Target, a DUF2442 domain-containing protein from Gammaproteobacteria (possibly one domain of it): MKLQAFEHKKQYVFVLEFEDHSRVEADLSSLLADYVEPSAIKTAQIDPDWGCLMFKDGMVDIEPKTLYKFAMKNQ

Starting nanobody: QVQLQESGGGVVGPGGSLRLACAFSGRKISHYNMAWFRQTPGEERDFVAAISRLGTYTSYGDFVEGRFTITRDNAKNTVNLQMNFLKPEDTADYYCAAFRLTVGEPVYFYWGQGTQVTVSS

Predicted structure:
Amino acid sequence: MKLQAFEHKKQYVFVLEFEDHSRVEADLSSLLADYVEPSAIKTAQIDPDWGCLMFKDGMVDIEPKTLYKFAMKNQ
Amino acid sequence: QVQLQESGGGVVGPGGSLRLACAFSGRKISHYNMAWFRQTPGEERDFVAAISRLGTYTSYGDFVEGRFTITRDNAKNTVNLQMNFLKPEDTADYYCAAFRLTVGEPVYFYWGQGTQVTVSS
């Protein structure tokens, strides 16, 4: 399930839109805090082919399946 | 078969320069963060430099002190290390490495075979 779009709200909170058009607000801190410091959260972007969320110019990535499962469990 | 191949090592005098290259075959470097490490006999590998997948985030070991520059060319599937103001302490085998930092997964490195850099008068 590829990520199509996101909106960064604050800290580690994102609104995520997946290819099935589901739209979920999720706090990603438990996934990301050990990998991405707060000052680097603004580097969030999507790899258009892979559909993964990535940070620090691709230094850190999240598999779309991992992100989707986490986001859906926190609804 | 997946292989990293380093080149450009050699012998130079103190204060000299060398440019190392690393070619990745069997995979696209655009899918990986790339790094250089170095090792002297009997020692563990020391981190030299890393560059992010898309090429704009870089980091260096403290001993580099602004003397080395890592770059990548994803179209040519290569990464380079420009080494300036070389010191005898920089004498080592230099290894290219490819890796990913994927949330929730262990880190795995693909390693090259190494290229020797010798700095002597």

The target site combined hydrophobic residues (Leu31, Tyr35, Trp50, Met54, Met59, Val60, Ile62) with acidic ones (Asp47, Asp49, Asp57, Asp61, Glu63). The binder's CDR2 loop faced the target loop around Asp57, while its CDR3 ran along the target strand containing Asp61. Numbering is sequential along each chain and follows no antibody scheme. All structures were predicted, and each outcome came from comparing computed interfaces rather than from measurement.

## Mutant 1: S52D+L54E+T56D

In the starting design, the first running best, CDR2 residues Ser52, Leu54 and Thr56 all hydrogen-bonded to target Asp57, Leu54 through its backbone. S52D+L54E+T56D was predicted to hurt binding severely. No reliable pose emerged, probably because the added carboxylates repelled Asp57.

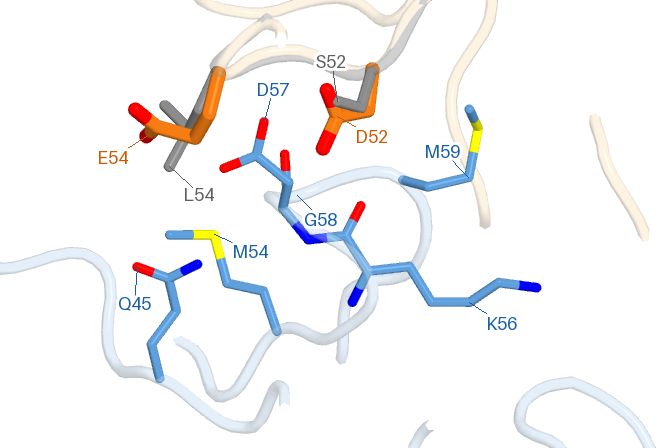
S52D and L54E overlaid on the earlier pose near target Lys56, Asp57 and Met59, with old side chains gray, new ones orange and target residues blue. In every panel, a dashed line is a polar contact in that particular model; the text goes by what most predictions agree on, which may be fewer bonds.

## Mutant 2: V103Y

Val103 in CDR3 nestled against target Leu31, Tyr35 and Ile62 and paired its backbone with that of Asp61. The V103Y mutant's predicted binding fell far below that of the running best. The binder could not be placed with confidence, suggesting that tyrosine was too bulky for this hydrophobic patch.

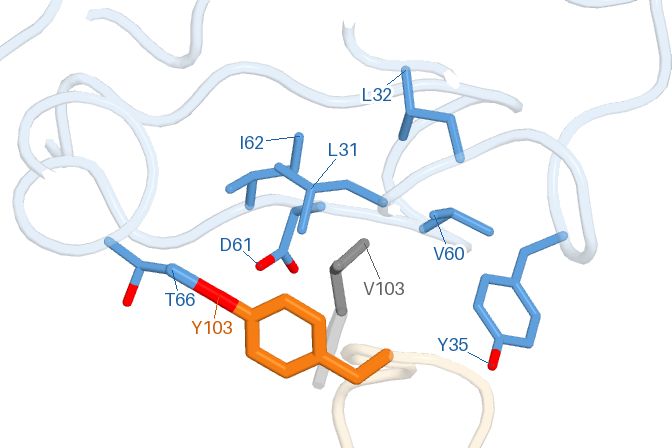
V103Y beside target Leu31, Tyr35 and Ile62.

## Mutant 3: S52E+L54R+Y57R

Binder Ser52 and Leu54 held target Asp57, while binder Tyr57 lay against target Lys56 and Met59. Once S52E+L54R+Y57R was made, the binder was expected to grip far more loosely than the running best. Its position became uncertain. Glutamate beside target Asp57 was a plausible cause, although no mutation was isolated.

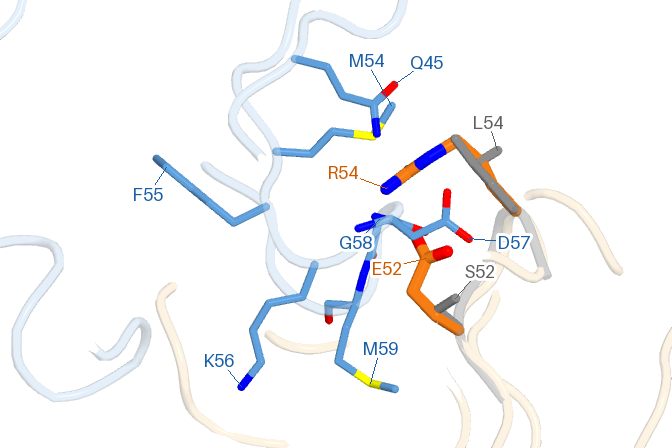
L54R and S52E overlaid on the earlier pose near target Met54, Asp57 and Met59.

## Mutant 4: T102F

Thr102 in CDR3 touched and hydrogen-bonded to target Asp61. When T102F was assessed, the modelled binder outperformed the running best and replaced it.

The phenylalanine gave up the hydrogen bond but rested against target Asp61 and Glu63. Binder Arg53 gained a salt bridge to target Asp61 and a bond to the Gly58 backbone, and binder Leu54 reached target Met54. These gains may have outweighed the loss of some CDR2 backbone bonds to target Asp57.

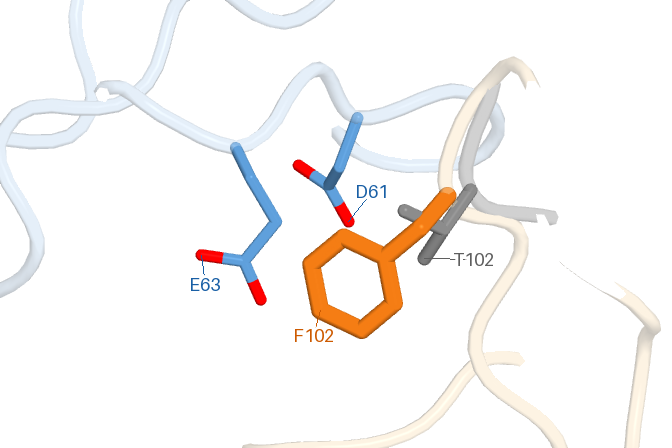
T102F beside target Asp61 and Glu63.

## Mutant 5: R53K+L101N

Arg53 in CDR2 formed salt bridges with target Asp47 and Asp61, and Leu101 in CDR3 touched target Tyr35. For predicted binding, R53K+L101N was strongly detrimental. The lysine paired with target Asp47 and Asp49, and the asparagine bonded to the target's Met59 backbone. Losing the Asp61 bridge may have mattered in this background, but the mutations were not separated.

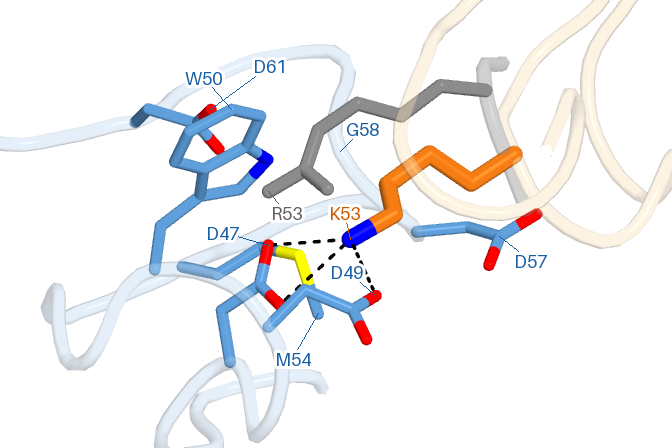
R53K among target Asp47, Asp49 and Asp61.

## Mutant 6: N33D+S52T+Y57L

Asn33 in CDR1 bonded to the target's Met59 backbone, binder Ser52 to the Asp57 backbone, and binder Tyr57 touched target Lys56. With N33D+S52T+Y57L in place, modelled engagement was far worse than for the running best. No dependable complex was obtained. Extra negative charge or crowding at binder position 52 could have contributed.

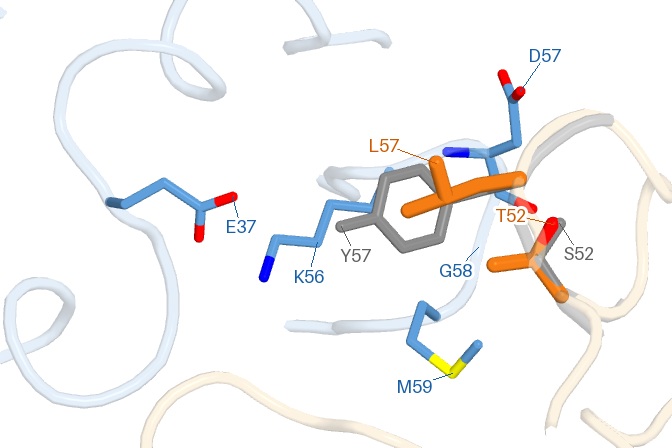
Y57L and S52T overlaid on the earlier pose near target Lys56, Asp57 and Met59.

## Mutant 7: L54E

Binder Leu54 contacted target Met54 and paired its backbone with that of target Asp57. L54E alone was predicted to hurt binding greatly. The glutamate stayed against Asp57 but lost Met54, and binder Arg53 released target Asp61. Replacing a hydrophobic contact with an acid next to another acid was the likely cost.

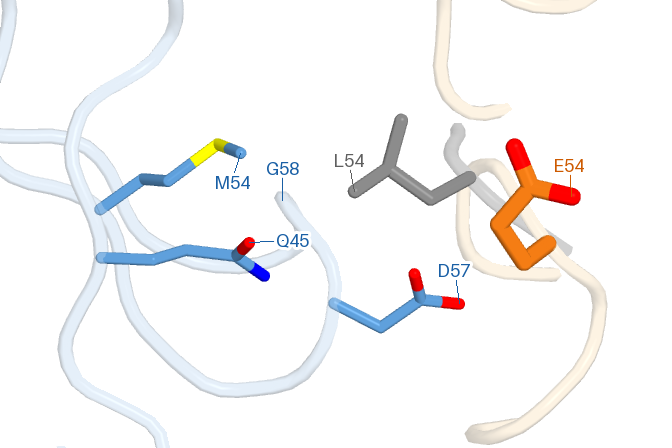
L54E beside target Met54 and Asp57.

## Mutant 8: R53K+V103I

Binder Arg53 bridged target Asp47 and Asp61, while binder Val103 occupied the hydrophobic patch around target Tyr35. In predicted binding, R53K+V103I greatly underperformed the running best. Isoleucine kept valine's contacts and added target Val60, whereas lysine again exchanged Asp61 for Asp49. That exchange may have been responsible, leaving isoleucine's own effect unknown.

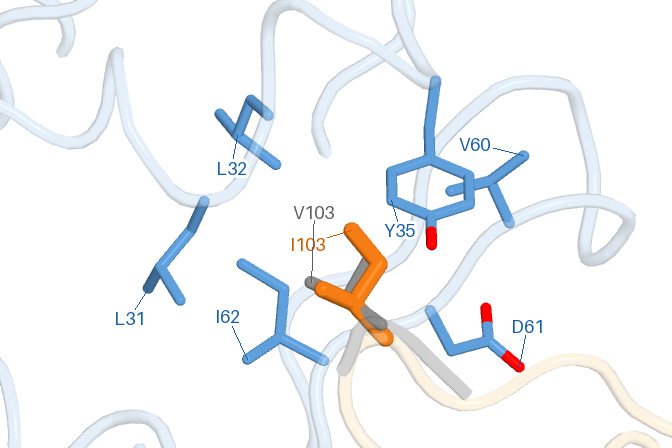
V103I beside target Leu31, Tyr35, Val60 and Ile62.

## Mutant 9: R53K+L54E

Binder Arg53 reached target Asp47 and Asp61, and its neighbour Leu54 touched target Met54. After R53K+L54E, the computed grip was much looser than that of the running best. Lysine paired with target Asp47 and Asp49, glutamate lay against target Asp57, and binder Gly104 lost its bond to target Tyr35. As with L54E alone, charge repulsion probably contributed.

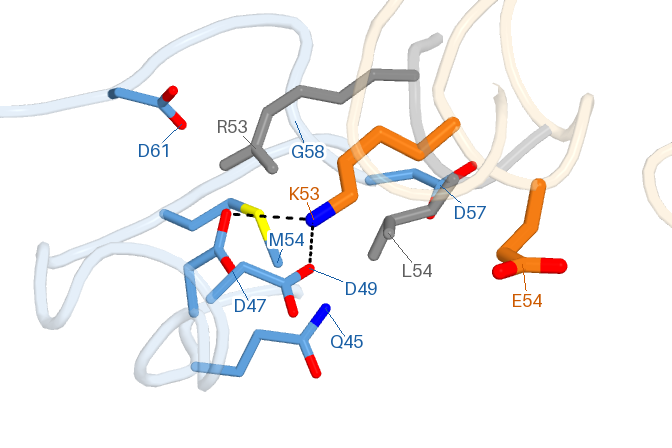
R53K and L54E near target Asp47, Asp49, Met54 and Asp57.

## Mutant 10: T56L

Thr56 in CDR2 hydrogen-bonded to target Asp57 through its hydroxyl. On assessment, T56L was predicted to perform far below the running best. Leucine still touched Asp57 but lacked that bond, and binder Arg53 lost its polar links to target Gly58 and Asp61. The mutation appeared to unsettle the neighbouring arginine in this background.

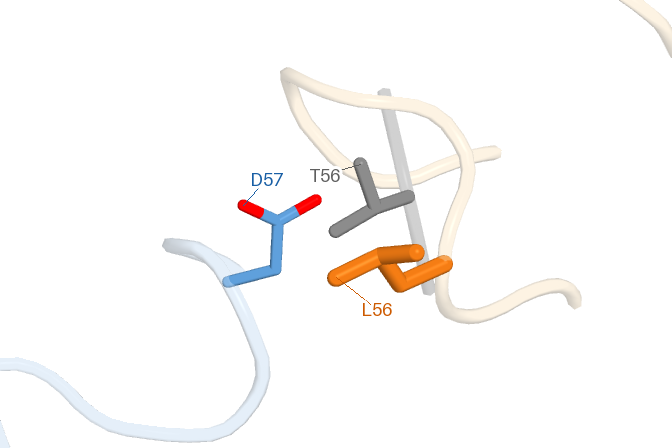
T56L beside target Asp57.

## Mutant 11: L54E+T56L

Binder Leu54 and Thr56 both contacted target Asp57, and Leu54 also touched target Met54. As far as modelled binding went, L54E+T56L was highly detrimental. Both new residues bonded to Asp57 through their backbones, but binder Leu101 left target Tyr35. Each mutation had been unfavorable alone, and neither seemed to compensate for the other.

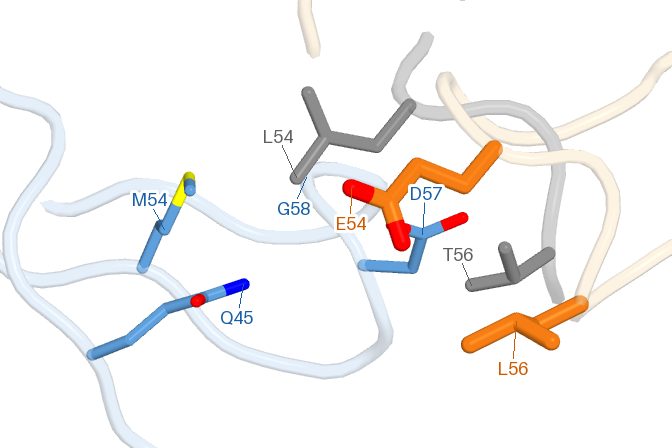
L54E and T56L near target Met54 and Asp57.

## Mutant 12: T56L+L101N

Binder Thr56 bonded to target Asp57, and binder Leu101 leaned on target Tyr35. With T56L+L101N in place, the target was predicted to be engaged much less well than by the running best. Leucine's backbone bonded to Asp57, and asparagine reached the target's Met59 backbone. Binder Arg53 lost the same links as with T56L alone, suggesting a shared cause.

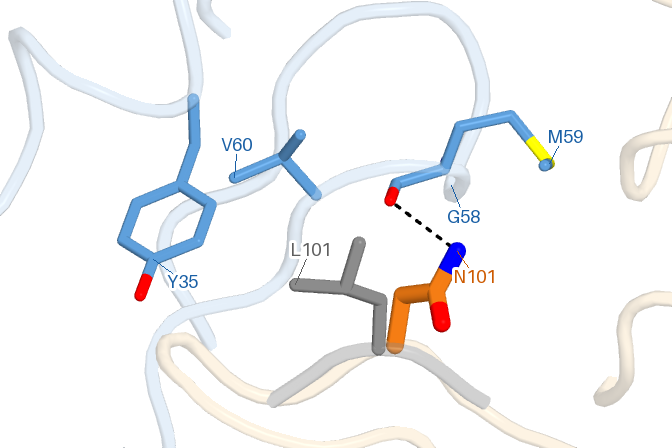
L101N near target Tyr35, Met59 and Val60.

## Mutant 13: R53K+T56L

Binder Arg53 held target Asp47, Gly58 and Asp61, and binder Thr56 held target Asp57. R53K+T56L was computed to hurt binding markedly. Lysine bridged target Asp47 and Asp49, the new leucine rested on Asp57, and binder Leu54 lost target Met54. Contacts that had arrived with T102F were thus undone, which may explain the decline.

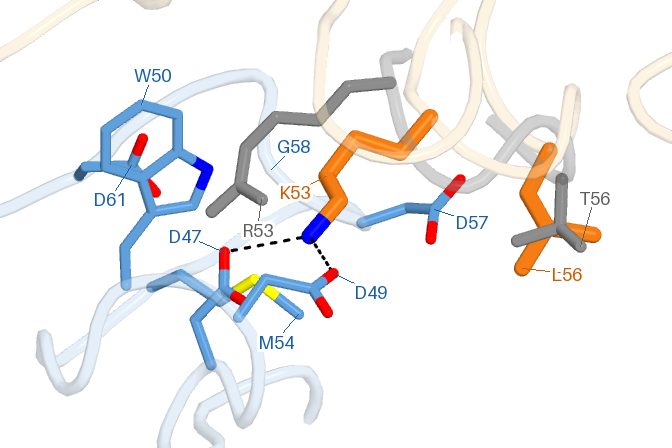
R53K and T56L near target Asp47, Asp49, Asp57 and Asp61.

## Mutant 14: R53K+T56L+F102T

The same changes to binder Arg53 and Thr56 were joined by reversion of Phe102, which lay against target Asp61 and Glu63. The predicted binding of R53K+T56L+F102T surpassed that of the running best, and all three mutations were carried forward.

Binder Thr102 regained its hydrogen bond to target Asp61. Binder Lys53 bridged target Asp47 and Asp49, and both it and Leu56 made backbone bonds to target Asp57. In CDR1, His31 engaged target Asp49 and Trp50, and Tyr32 also reached Trp50. Only position 102 differed from mutant 13, so the CDR2 pair fared better with threonine there than with phenylalanine, perhaps because the smaller residue let the loops settle differently.

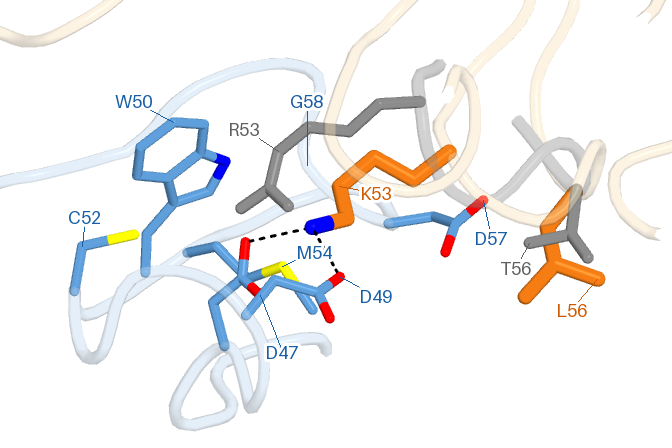
R53K and T56L near target Asp47, Asp49, Trp50 and Asp57.

## Mutant 15: H31Y+S52R

Binder His31 touched target Asp49 and Trp50, and binder Ser52 hydrogen-bonded to target Asp57. Once H31Y+S52R was made, the expected grip was far looser than that of the running best. Tyrosine preserved histidine's contacts, but arginine bonded to the target's Lys56 backbone instead of Asp57, and binder Lys53 lost its bridge to target Asp49. Bulk at position 52 was the likelier cause, though it was not tested alone.

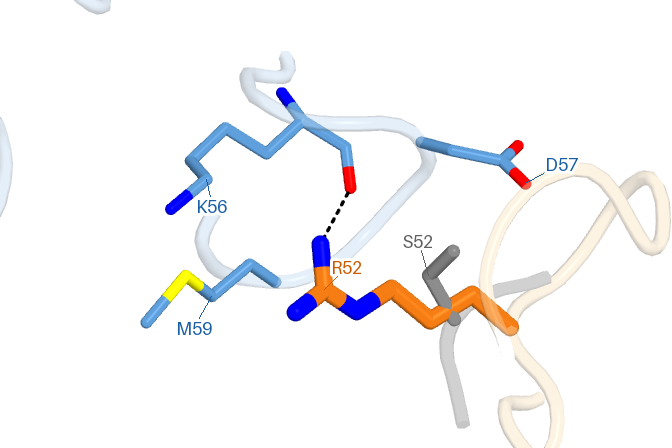
S52R beside target Lys56, Asp57 and Met59.

## Mutant 16: N33S+L101F+T102N

Binder Asn33, Leu101 and Thr102 rested against target Met59, Tyr35 and Asp61, respectively. When N33S+L101F+T102N was assessed, the modelled binder underperformed the running best. Phenylalanine added target Val60, while the serine and new asparagine kept hydrogen bonds to target Gly58 and Asp61 but lost the packing of their predecessors. That looser fit may have outweighed the gain.

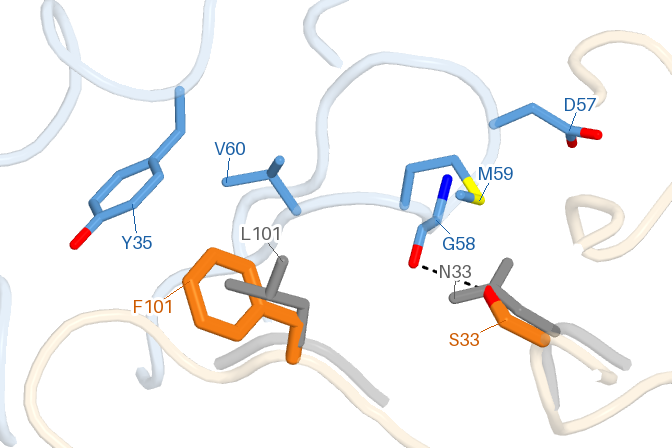
L101F and N33S near target Tyr35, Gly58, Met59 and Val60.

## Mutant 17: L101N+Y108K

In CDR3, Leu101 touched target Tyr35 and paired with the Asp61 backbone, whereas Tyr108 had no persistent target contact. For predicted binding, L101N+Y108K was beneficial, and this mutant became the running best.

Asparagine kept the backbone pairing and added a bond to the target's Met59 backbone, while binder Lys53 gained target Met54. The new bond may have helped, but it had also formed in mutants 5 and 12, which carried Phe102 and fared poorly. Binder Lys108 found no lasting partner, although its charge could have suited the acidic target. Neither mutation could be credited alone.

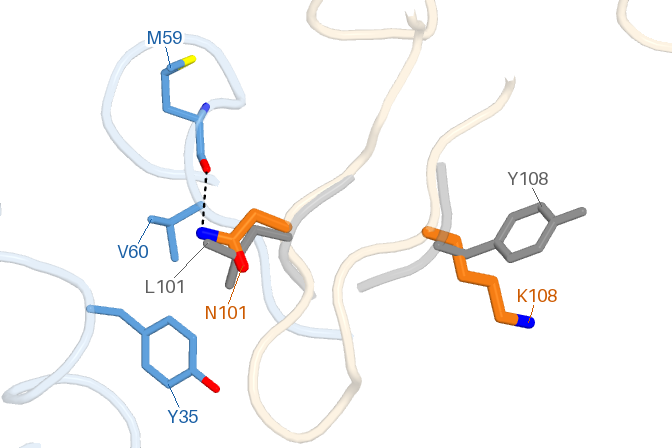
L101N and Y108K, with target Tyr35, Met59 and Val60.

## Mutant 18: K53R+L56T

Binder Lys53 bridged target Asp47 and Asp49, and binder Leu56 lay against target Asp57. With the K53R+L56T reversion in place, computed engagement was far worse than for the running best. Threonine bonded to Asp57, but arginine bridged only Asp47. CDR1 loosened its hold on target Trp50, and binder Asn101 lost its bond to target Met59, suggesting that the lysine and leucine pair had supported contacts across all three loops.

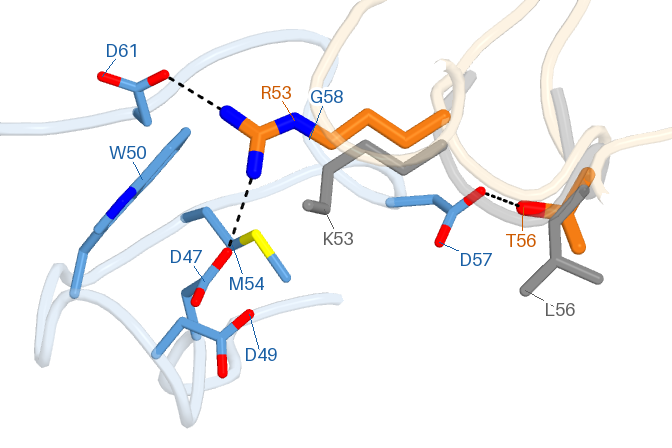
K53R and L56T near target Asp47, Asp49, Trp50 and Asp57.

## The resulting design

The overall best was mutant 17, which differed from the starting nanobody by R53K+T56L+L101N+Y108K. It was predicted to bind far better than the start, with a confidently modelled interface.

Final sequence: QVQLQESGGGVVGPGGSLRLACAFSGRKISHYNMAWFRQTPGEERDFVAAISKLGLYTSYGDFVEGRFTITRDNAKNTVNLQMNFLKPEDTADYYCAAFRNTVGEPVKFYWGQGTQVTVSS

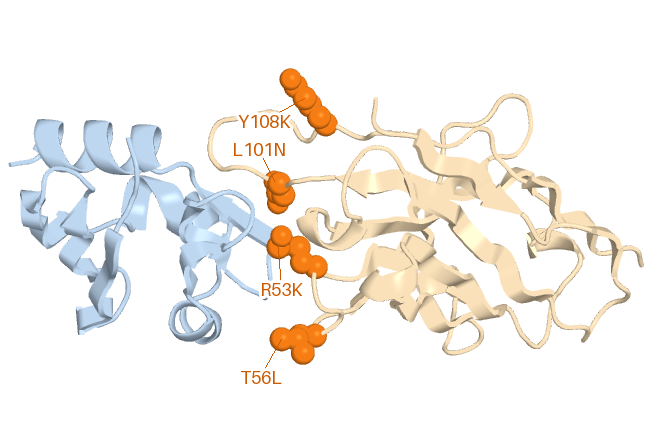
The final complex, with the target pale blue, the binder pale orange and side chains that differ from the start as orange spheres.

The predictions favored a CDR2 that surrounded target Asp57 with hydrogen bonds, from a small serine at position 52 and from the backbone of residues 53 to 56. Leucine was preferred to glutamate at 54. Binder Lys53, bridging target Asp47 and Asp49, was favored together with Leu56 when position 102 was threonine. Phenylalanine at 102 helped with the original CDR2 but not with this pair, so these positions were best chosen together.

In CDR3, the favored design paired the backbones of residues 101 and 103 with target Asp61, which also received a salt bridge from binder Arg100 and a hydrogen bond from Thr102. A compact hydrophobic Val103 suited target Leu31, Tyr35 and Ile62, and binder Asn101 and Lys108 were favored jointly. In CDR1, Arg27, His31 and Tyr32 covered target Trp50, while Asn33 held target Gly58 and Met59.

The predictions argued against acidic side chains near target Asp57, tyrosine at binder position 103, and every combination tried that replaced binder Ser52. Even on this acidic site, added positive charge was not enough when it came with a poorer fit around Asp57.